Scientist: The target is a bacterial type II toxin-antitoxin system RelE/ParE family toxin: MNRRRVVFSPEAQADLLDLYEWIADAASPETAMAYIARVEQFISGFEIGAERGGRRDDVRPGLRTIGFERRLTIAFVVGEDVTILRVFYGGRNWEGALGSH

The starting binder is a nanobody, numbered sequentially along its chain: QVQLVESGGGLVQAGDSLRLACAASGITDSIFTMGWFRQAPGKEREYIARILWIDGSTYYADSVKGRYTISRDNAKNTAYLQMNSLKPEDTANYYCAASILWLGSDTEENFFYWGQGTQVTVSS

Predicted complex (target, then binder):
Amino acid sequence: MNRRRVVFSPEAQADLLDLYEWIADAASPETAMAYIARVEQFISGFEIGAERGGRRDDVRPGLRTIGFERRLTIAFVVGEDVTILRVFYGGRNWEGALGSH
Amino acid sequence: QVQLVESGGGLVQAGDSLRLACAASGITDSIFTMGWFRQAPGKEREYIARILWIDGSTYYADSVKGRYTISRDNAKNTAYLQMNSLKPEDTANYYCAASILWLGSDTEENFFYWGQGTQVTVSS
Repeated sequence: MNRRRVVFSPEAQADLLDLYEWIADAASPETAMAYIARVEQFISGFEIGAERGGRRDDVRPGLRTIGFERRLTIAFVVGEDVTILRVFYGGRNWEGALGSH
Repeated sequence: QVQLVESGGGLVQAGDSLRLACAASGITDSIFTMGWFRQAPGKEREYIARILWIDGSTYYADSVKGRYTISRDNAKNTAYLQMNSLKPEDTANYYCAASILWLGSDTEENFFYWGQGTQVTVSS
């Protein structure tokens, strides 16, 4: 079984905290916690079979993206570890945020 | 914003026990995991243990398994590390850490909040 460590960048952790706070404000802390848990469960699967999603080397070398429940775009790279770079909500312009420049 | 404050460090003899505490304050309802790391002089920071806040599940590094116990007191937003049968090689600065990741990880990069550390010195 080819297992990789999943690492969240500081920016990805801040994205999740922002998402938690936004949902907690809009609905409840319990709803926010449940949603973040589902996002985290989904991402934990990257430990096995991390080479998934769409390749976007045109935006940044090695970049992959995958959607979650049509609400989030998870941006990541696969190397010795799986590194979660960002978790973008909705229609945010993630391509500009991750440009290789 | 979360602040973590460690306490309970000190100088002890080999074979002794010591209990560390980590009190969390601020906006703590976003914390899903609390954990402990340590750093001996000249070495990289080492994962020790973590506890998931939501269900109380505990996980330990092999180096301390059977000797250390992590626990929590949700009413005080405090995690504890009970360290038994201490050895000179346990001498280190011990750091409390917290994460919004409820599935948890033994990777220090996945912990967003960190305390200042408390020194544990075990003499032979």

Colleague: All structures and binding outcomes here are computed predictions, not measurements.

Scientist: The first step mutates the binder with Trp53Arg+Gly104Leu. Trp53 in CDR2 has no steady contact, and Gly104 in CDR3 only grazes target Glu40. Does the pair leave binding intact?

Colleague: Yes, and predicted binding improves greatly, making this the working design. Arg53 finds no steady partner, but Leu104 lies against target Val6, Phe8, Glu40 and Ser44, with a backbone hydrogen bond to Glu40. Leucine probably fills a partly hydrophobic space between strand and helix, though either mutation could contribute.

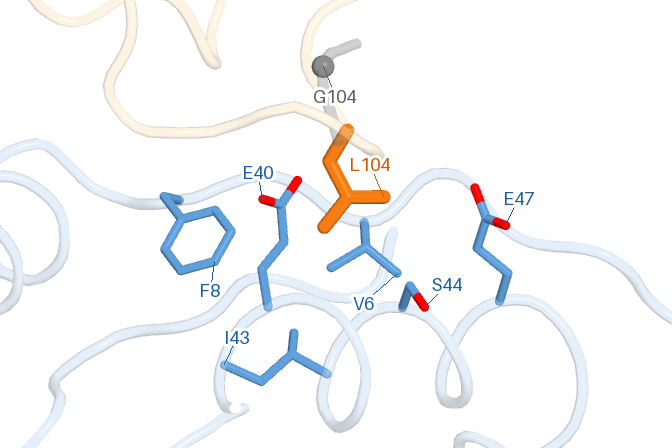
Gly104Leu, with the old residue gray and the new orange, near target Val6, Phe8, Glu40 and Ser44 in blue. In every panel, a dashed line is a polar contact in that particular model; a bond that most other predictions lack is treated as absent in the text.

Scientist: Phe112 in CDR3 touches target Gln13, Leu16 and Leu17. Will the target be bound less tightly after Phe112Leu?

Colleague: No, more tightly in the model, so it carries forward. Leu112 meets target Pro10 and Gln13, and its backbone hydrogen-bonds to Gln13. The smaller side chain may let the loop settle against this helix.

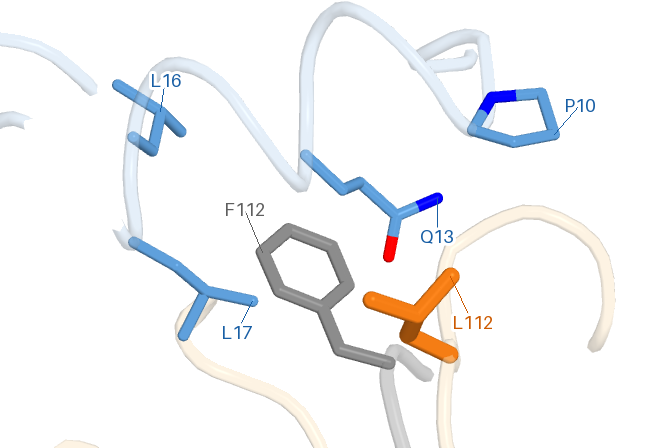
Phe112Leu beside target Pro10, Gln13, Leu16 and Leu17.

Scientist: Ile100 in CDR3 rests on target Leu16, Leu17 and Ile36. Is the Ile100Leu variant a stronger binder?

Colleague: No, it's predicted to be weaker, so Ile100 stays. Leu100 shifts to target Gln13, and binder Asp29 and Ser30 lose target Tyr20. Isoleucine's shape may sit more reliably on that hydrophobic patch.

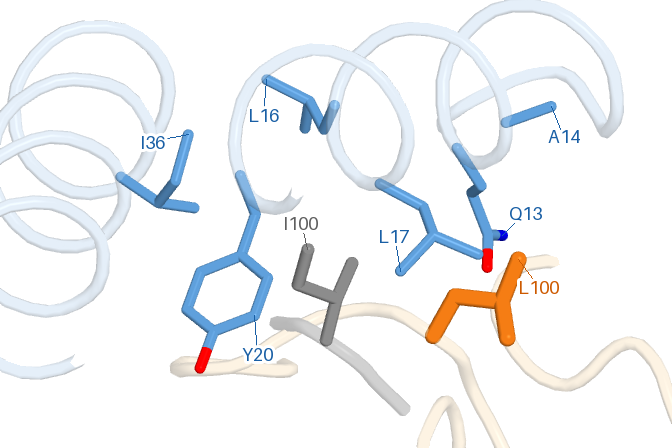
Ile100Leu among target Gln13, Leu16, Leu17 and Ile36.

Scientist: Ser30 in CDR1 touches target Tyr20, and Leu104 sits between strand and helix. Should Ser30Asp+Leu104Phe bind worse than the working design?

Colleague: Yes, far worse by prediction, so both are dropped. Asp30 touches target Leu17 and Tyr20 but approaches the similarly charged Glu21. Phe104 adds target Ile43 yet loses the backbone bond to Glu40. Repulsion, bulk or both could be responsible.

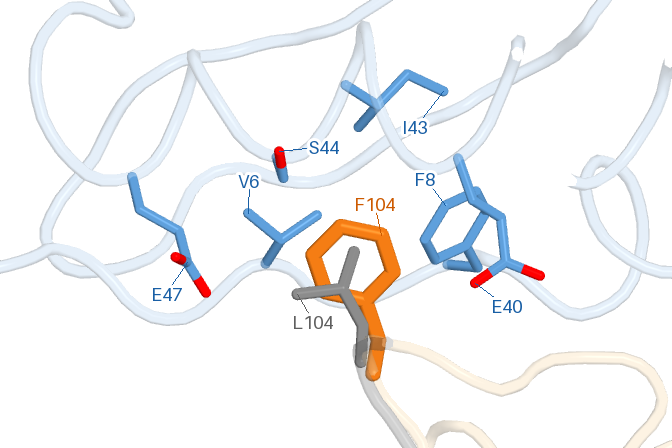
Leu104Phe near target Val6, Phe8, Glu40 and Ile43.

Scientist: Trp102 in CDR3 contacts target Ala37 and Glu40, with a backbone bond to the latter. Does Trp102Tyr leave binding intact?

Colleague: Yes, modelled binding is essentially untouched, and the working design stands. Tyrosine keeps those contacts, suggesting tryptophan's larger ring is unnecessary.

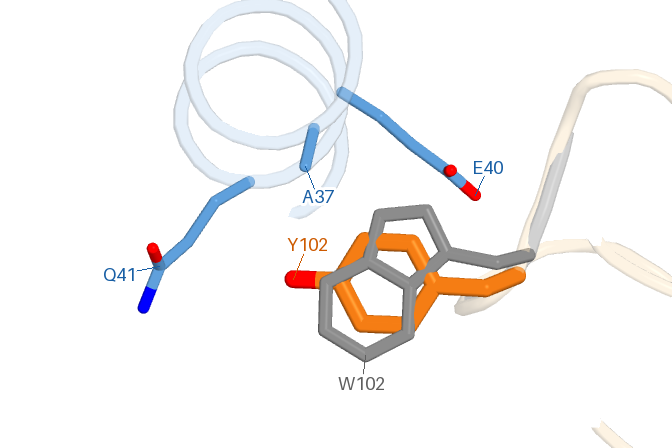
Trp102Tyr beside target Ala37, Glu40 and Gln41.

Scientist: Trp102Met+Phe111Tyr changes that same tryptophan and a CDR3 residue that merely brushes target Gln13. Will the target be bound less tightly?

Colleague: No, tighter binding is predicted, and both join the working design. Met102 keeps target Ala37 and the backbone bond to Glu40, while Tyr111 still only brushes Gln13. The contacts don't explain the gain.

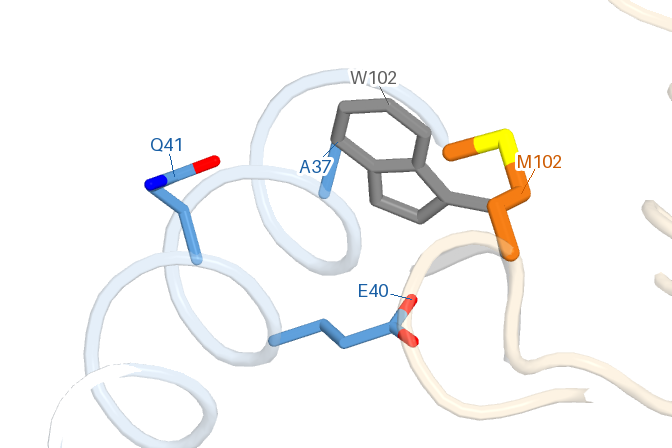
Trp102Met beside target Ala37, Glu40 and Gln41.

Scientist: Arg53 now skims target Tyr20 and Met33, while Leu103 in CDR3 leans on target Glu40 and Gln41. Is Arg53Pro+Leu103Asp a stronger binder?

Colleague: No, it's expected to bind about as well, and neither is kept. Pro53 skims target Met33. Asp103 loses the packing but retains a backbone bond to target Glu40, which may matter more here.

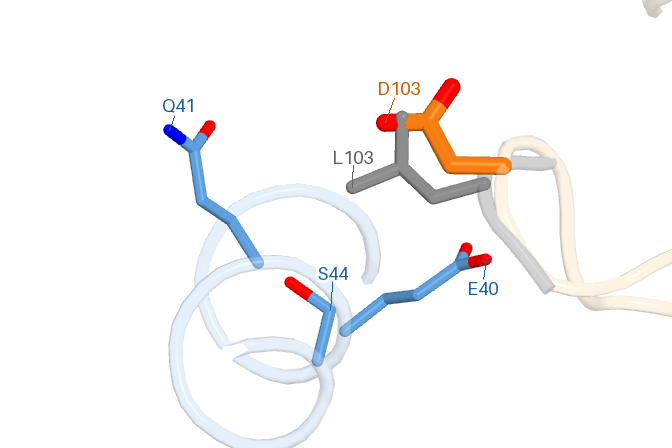
Leu103Asp near target Glu40, Gln41 and Ser44.

Scientist: Ile100Val+Leu103Val trims the side chains on target Leu16, Leu17 and Ile36, and on Glu40 and Gln41. Should it bind worse?

Colleague: Yes, far worse in the prediction, so it's set aside. Val100 no longer reaches target Ile36, and Val103 loses target Gln41. Since the Asp103 variant tolerates losing Gln41, shortening position 100 is the likelier cause, though it isn't isolated.

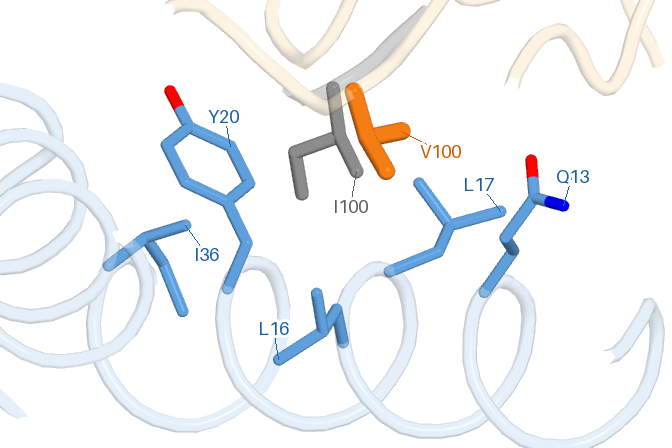
Ile100Val among target Leu16, Leu17 and Ile36.

Scientist: Asp29 in CDR1 touches target Tyr20 and forms a backbone hydrogen bond to it. Does Asp29Glu leave binding intact?

Colleague: Yes, predicted binding hardly changes, and Asp29 stays. Glutamate keeps both interactions, plausibly because a backbone bond depends little on side-chain length.

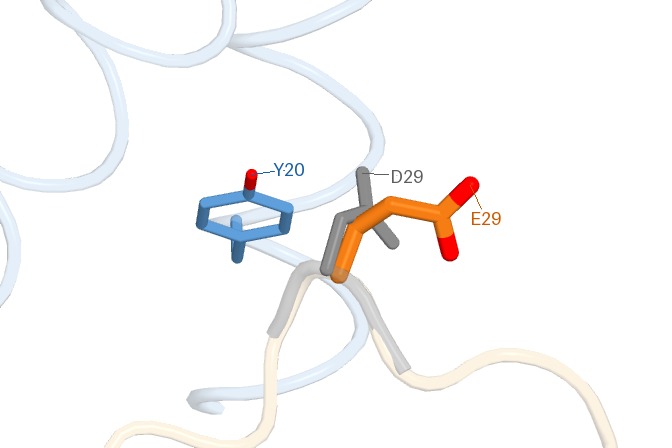
Asp29Glu beside target Tyr20.

Scientist: Arg53 makes only glancing contact, whereas Leu104 touches target Val6, Phe8, Glu40 and Ser44. Will the target be bound less tightly after Arg53Met+Leu104Val?

Colleague: Yes, much less tightly in the model, so neither carries forward. Neither new residue holds a steady contact. Valine is probably too short for leucine's site, although Met53 may share the blame.

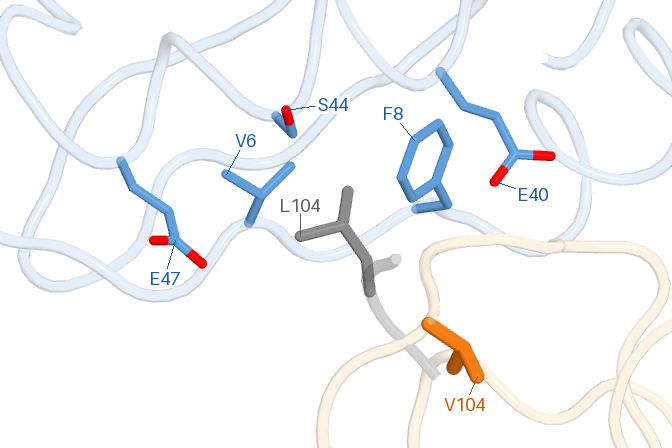
Leu104Val near target Val6, Phe8, Glu40 and Ser44.

Scientist: With Met102 and Tyr111 in place, Ile100 still rests on target Leu16, Leu17 and Ile36. Is Ile100Leu a stronger binder now?

Colleague: No, it's again predicted weaker and is dropped. Leu100 keeps target Leu17 but trades Leu16 and Ile36 for Gln13, while binder Asp29 and Ser30 lose target Tyr20. Different branching may unsettle both loops.

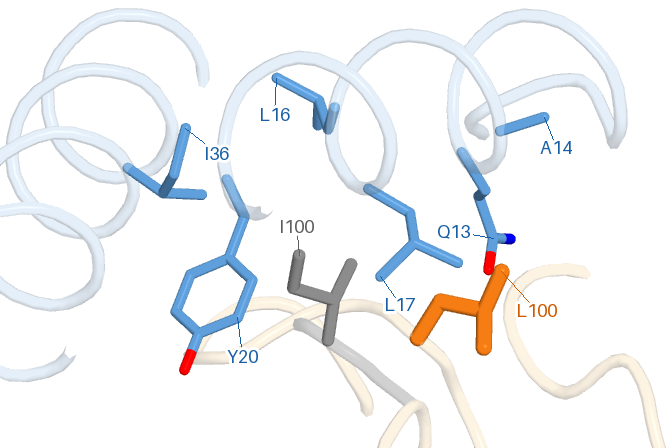
Ile100Leu near target Gln13, Leu16, Leu17 and Tyr20.

Scientist: Asn110 in CDR3 hydrogen-bonds to the backbone of target Val6 and Phe8 and touches Val7. Should Asn110Thr bind worse than the working design?

Colleague: Yes, computed binding is far worse, so Asn110 stays. Thr110 only grazes target Gln13, and binder Glu109 loses its salt bridge with target Arg5. Threonine probably cannot replace an amide that both donates and accepts hydrogen bonds along the strand.

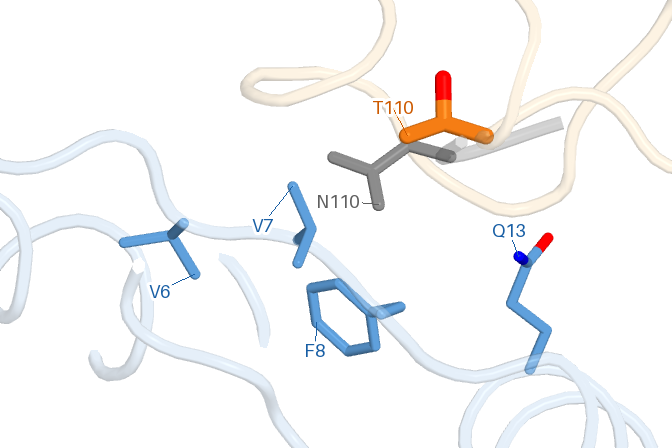
Asn110Thr beside target Val6, Val7, Phe8 and Gln13.

Scientist: Ile54 in CDR2 lies against target Met33. Does Ile54Leu leave binding intact?

Colleague: Yes, it's essentially unchanged by prediction, and Ile54 remains. Leucine also meets target Met33, so this contact seems to accept either hydrophobic shape.

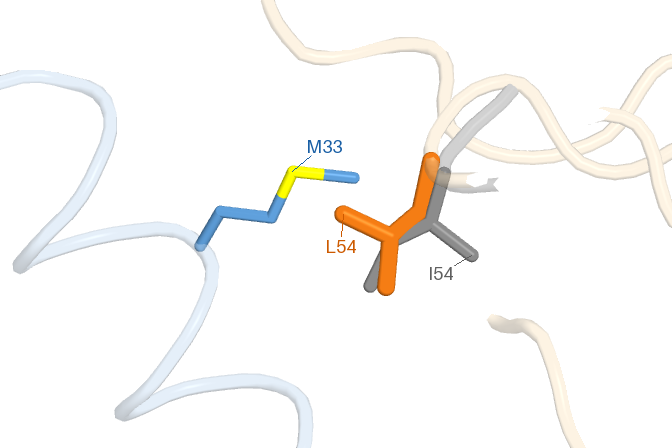
Ile54Leu beside target Met33.

Scientist: Asp29 holds target Tyr20, and Leu101 in CDR3 touches target Phe8 and Glu40. Will the target be bound less tightly after Asp29Tyr+Leu101Trp?

Colleague: Yes, the predicted loss is large, and both are discarded. Trp101 adds target Leu16, but Tyr29 has no steady partner, and binder Phe32 loses target Tyr20 and Met33. Either bulky ring might displace CDR1.

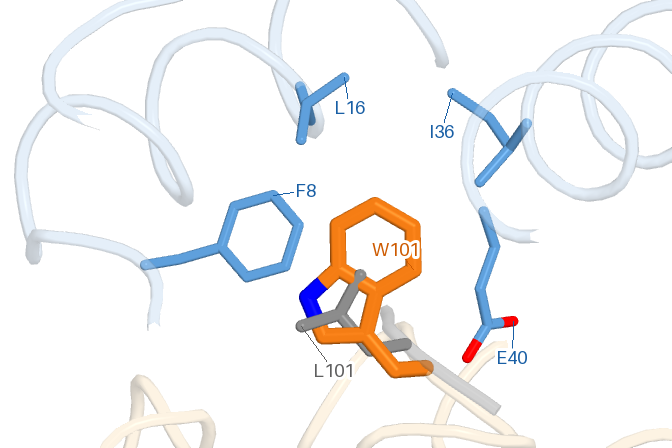
Leu101Trp among target Phe8, Leu16, Ile36 and Glu40.

Scientist: Met102 touches target Ala37, and Leu104 spans target Val6, Phe8, Glu40 and Ser44. Is Met102Trp+Leu104Gly, restoring both starting residues, a stronger binder?

Colleague: No, it's modelled as far weaker and isn't kept. Trp102 spreads over target Tyr20, Met33, Ile36 and Glu40, while Gly104 scarcely reaches Glu40. Emptying leucine's site probably hurts, though the two effects aren't separated.

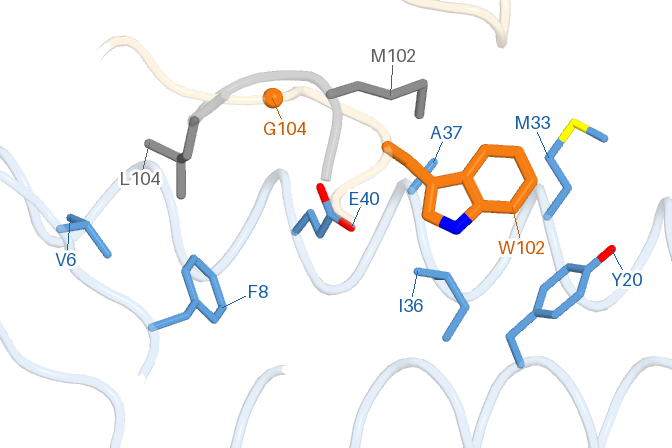
Met102Trp+Leu104Gly near target Phe8, Tyr20, Met33 and Glu40.

Scientist: Leu101 still contacts target Phe8 and Glu40. Should Leu101Ile bind worse?

Colleague: No, about the same in the model, so the working design stands. Ile101 loses target Glu40 but keeps Phe8, suggesting either aliphatic side chain suits that ring.

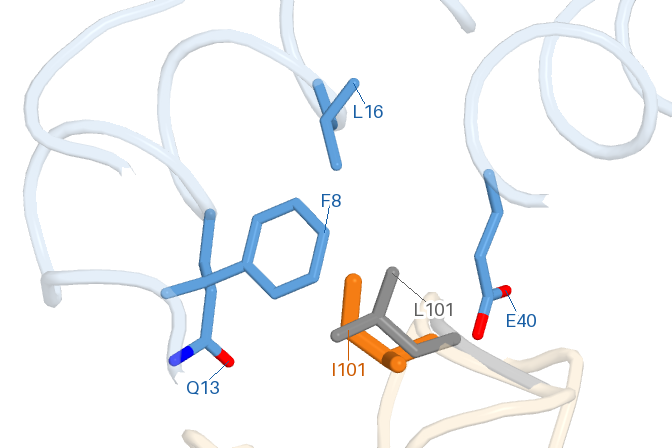
Leu101Ile near target Phe8, Gln13, Leu16 and Glu40.

Scientist: Asp29 meets target Tyr20, and Ile100 covers target Leu16, Leu17 and Ile36. Does Asp29Leu+Ile100Leu leave binding intact?

Colleague: Yes, predicted binding is about level, and neither is adopted. Leu29 has no steady contact, while Leu100 keeps target Leu16 and Leu17. Staying on both may help, but the contacts don't fully explain why the pair escapes the penalty of Ile100Leu alone.

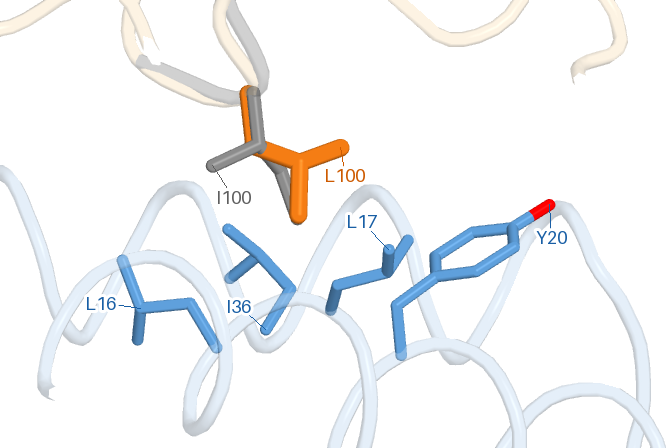
Ile100Leu among target Leu16, Leu17, Tyr20 and Ile36.

Scientist: Which design is best overall?

Colleague: The one carrying Trp53Arg+Trp102Met+Gly104Leu+Phe111Tyr+Phe112Leu. It has a confidently modelled interface and is predicted to bind far better than the start: QVQLVESGGGLVQAGDSLRLACAASGITDSIFTMGWFRQAPGKEREYIARILRIDGSTYYADSVKGRYTISRDNAKNTAYLQMNSLKPEDTANYYCAASILMLLSDTEENYLYWGQGTQVTVSS

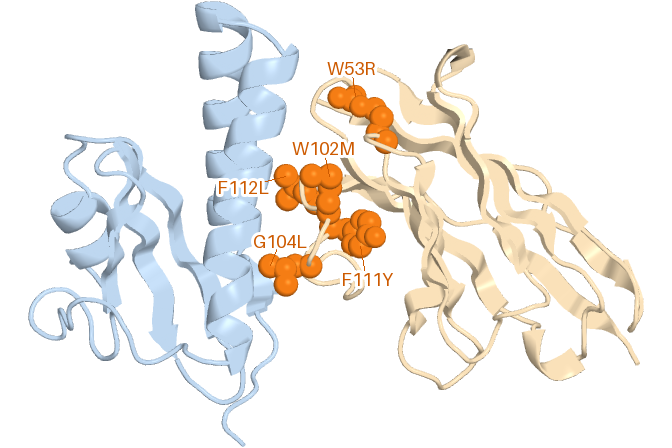
The final complex, with the target pale blue, the binder pale orange and the mutated side chains as orange spheres.

Scientist: What does this target want from a binder?

Colleague: The predictions favor an interface carried mainly by CDR3. Leu104 fills the space by target Val6 and Phe8, Ile100 covers target Leu16, Leu17 and Ile36, and the Asn110 amide bonds to the target's strand. The binder's backbone at 102 to 104 bonds to target Glu40, and leucine is preferred to phenylalanine at 112, beside target Pro10 and Gln13.

There is more latitude at binder positions 29, 54 and 102, and 101 accepts leucine or isoleucine. The predictions argue against threonine at 110 and against Ile100Leu on its own. With less certainty, because these mutations come in pairs, they also disfavor shrinking 100, shrinking or enlarging 104, tryptophan at 101, and an acidic side chain near target Glu21.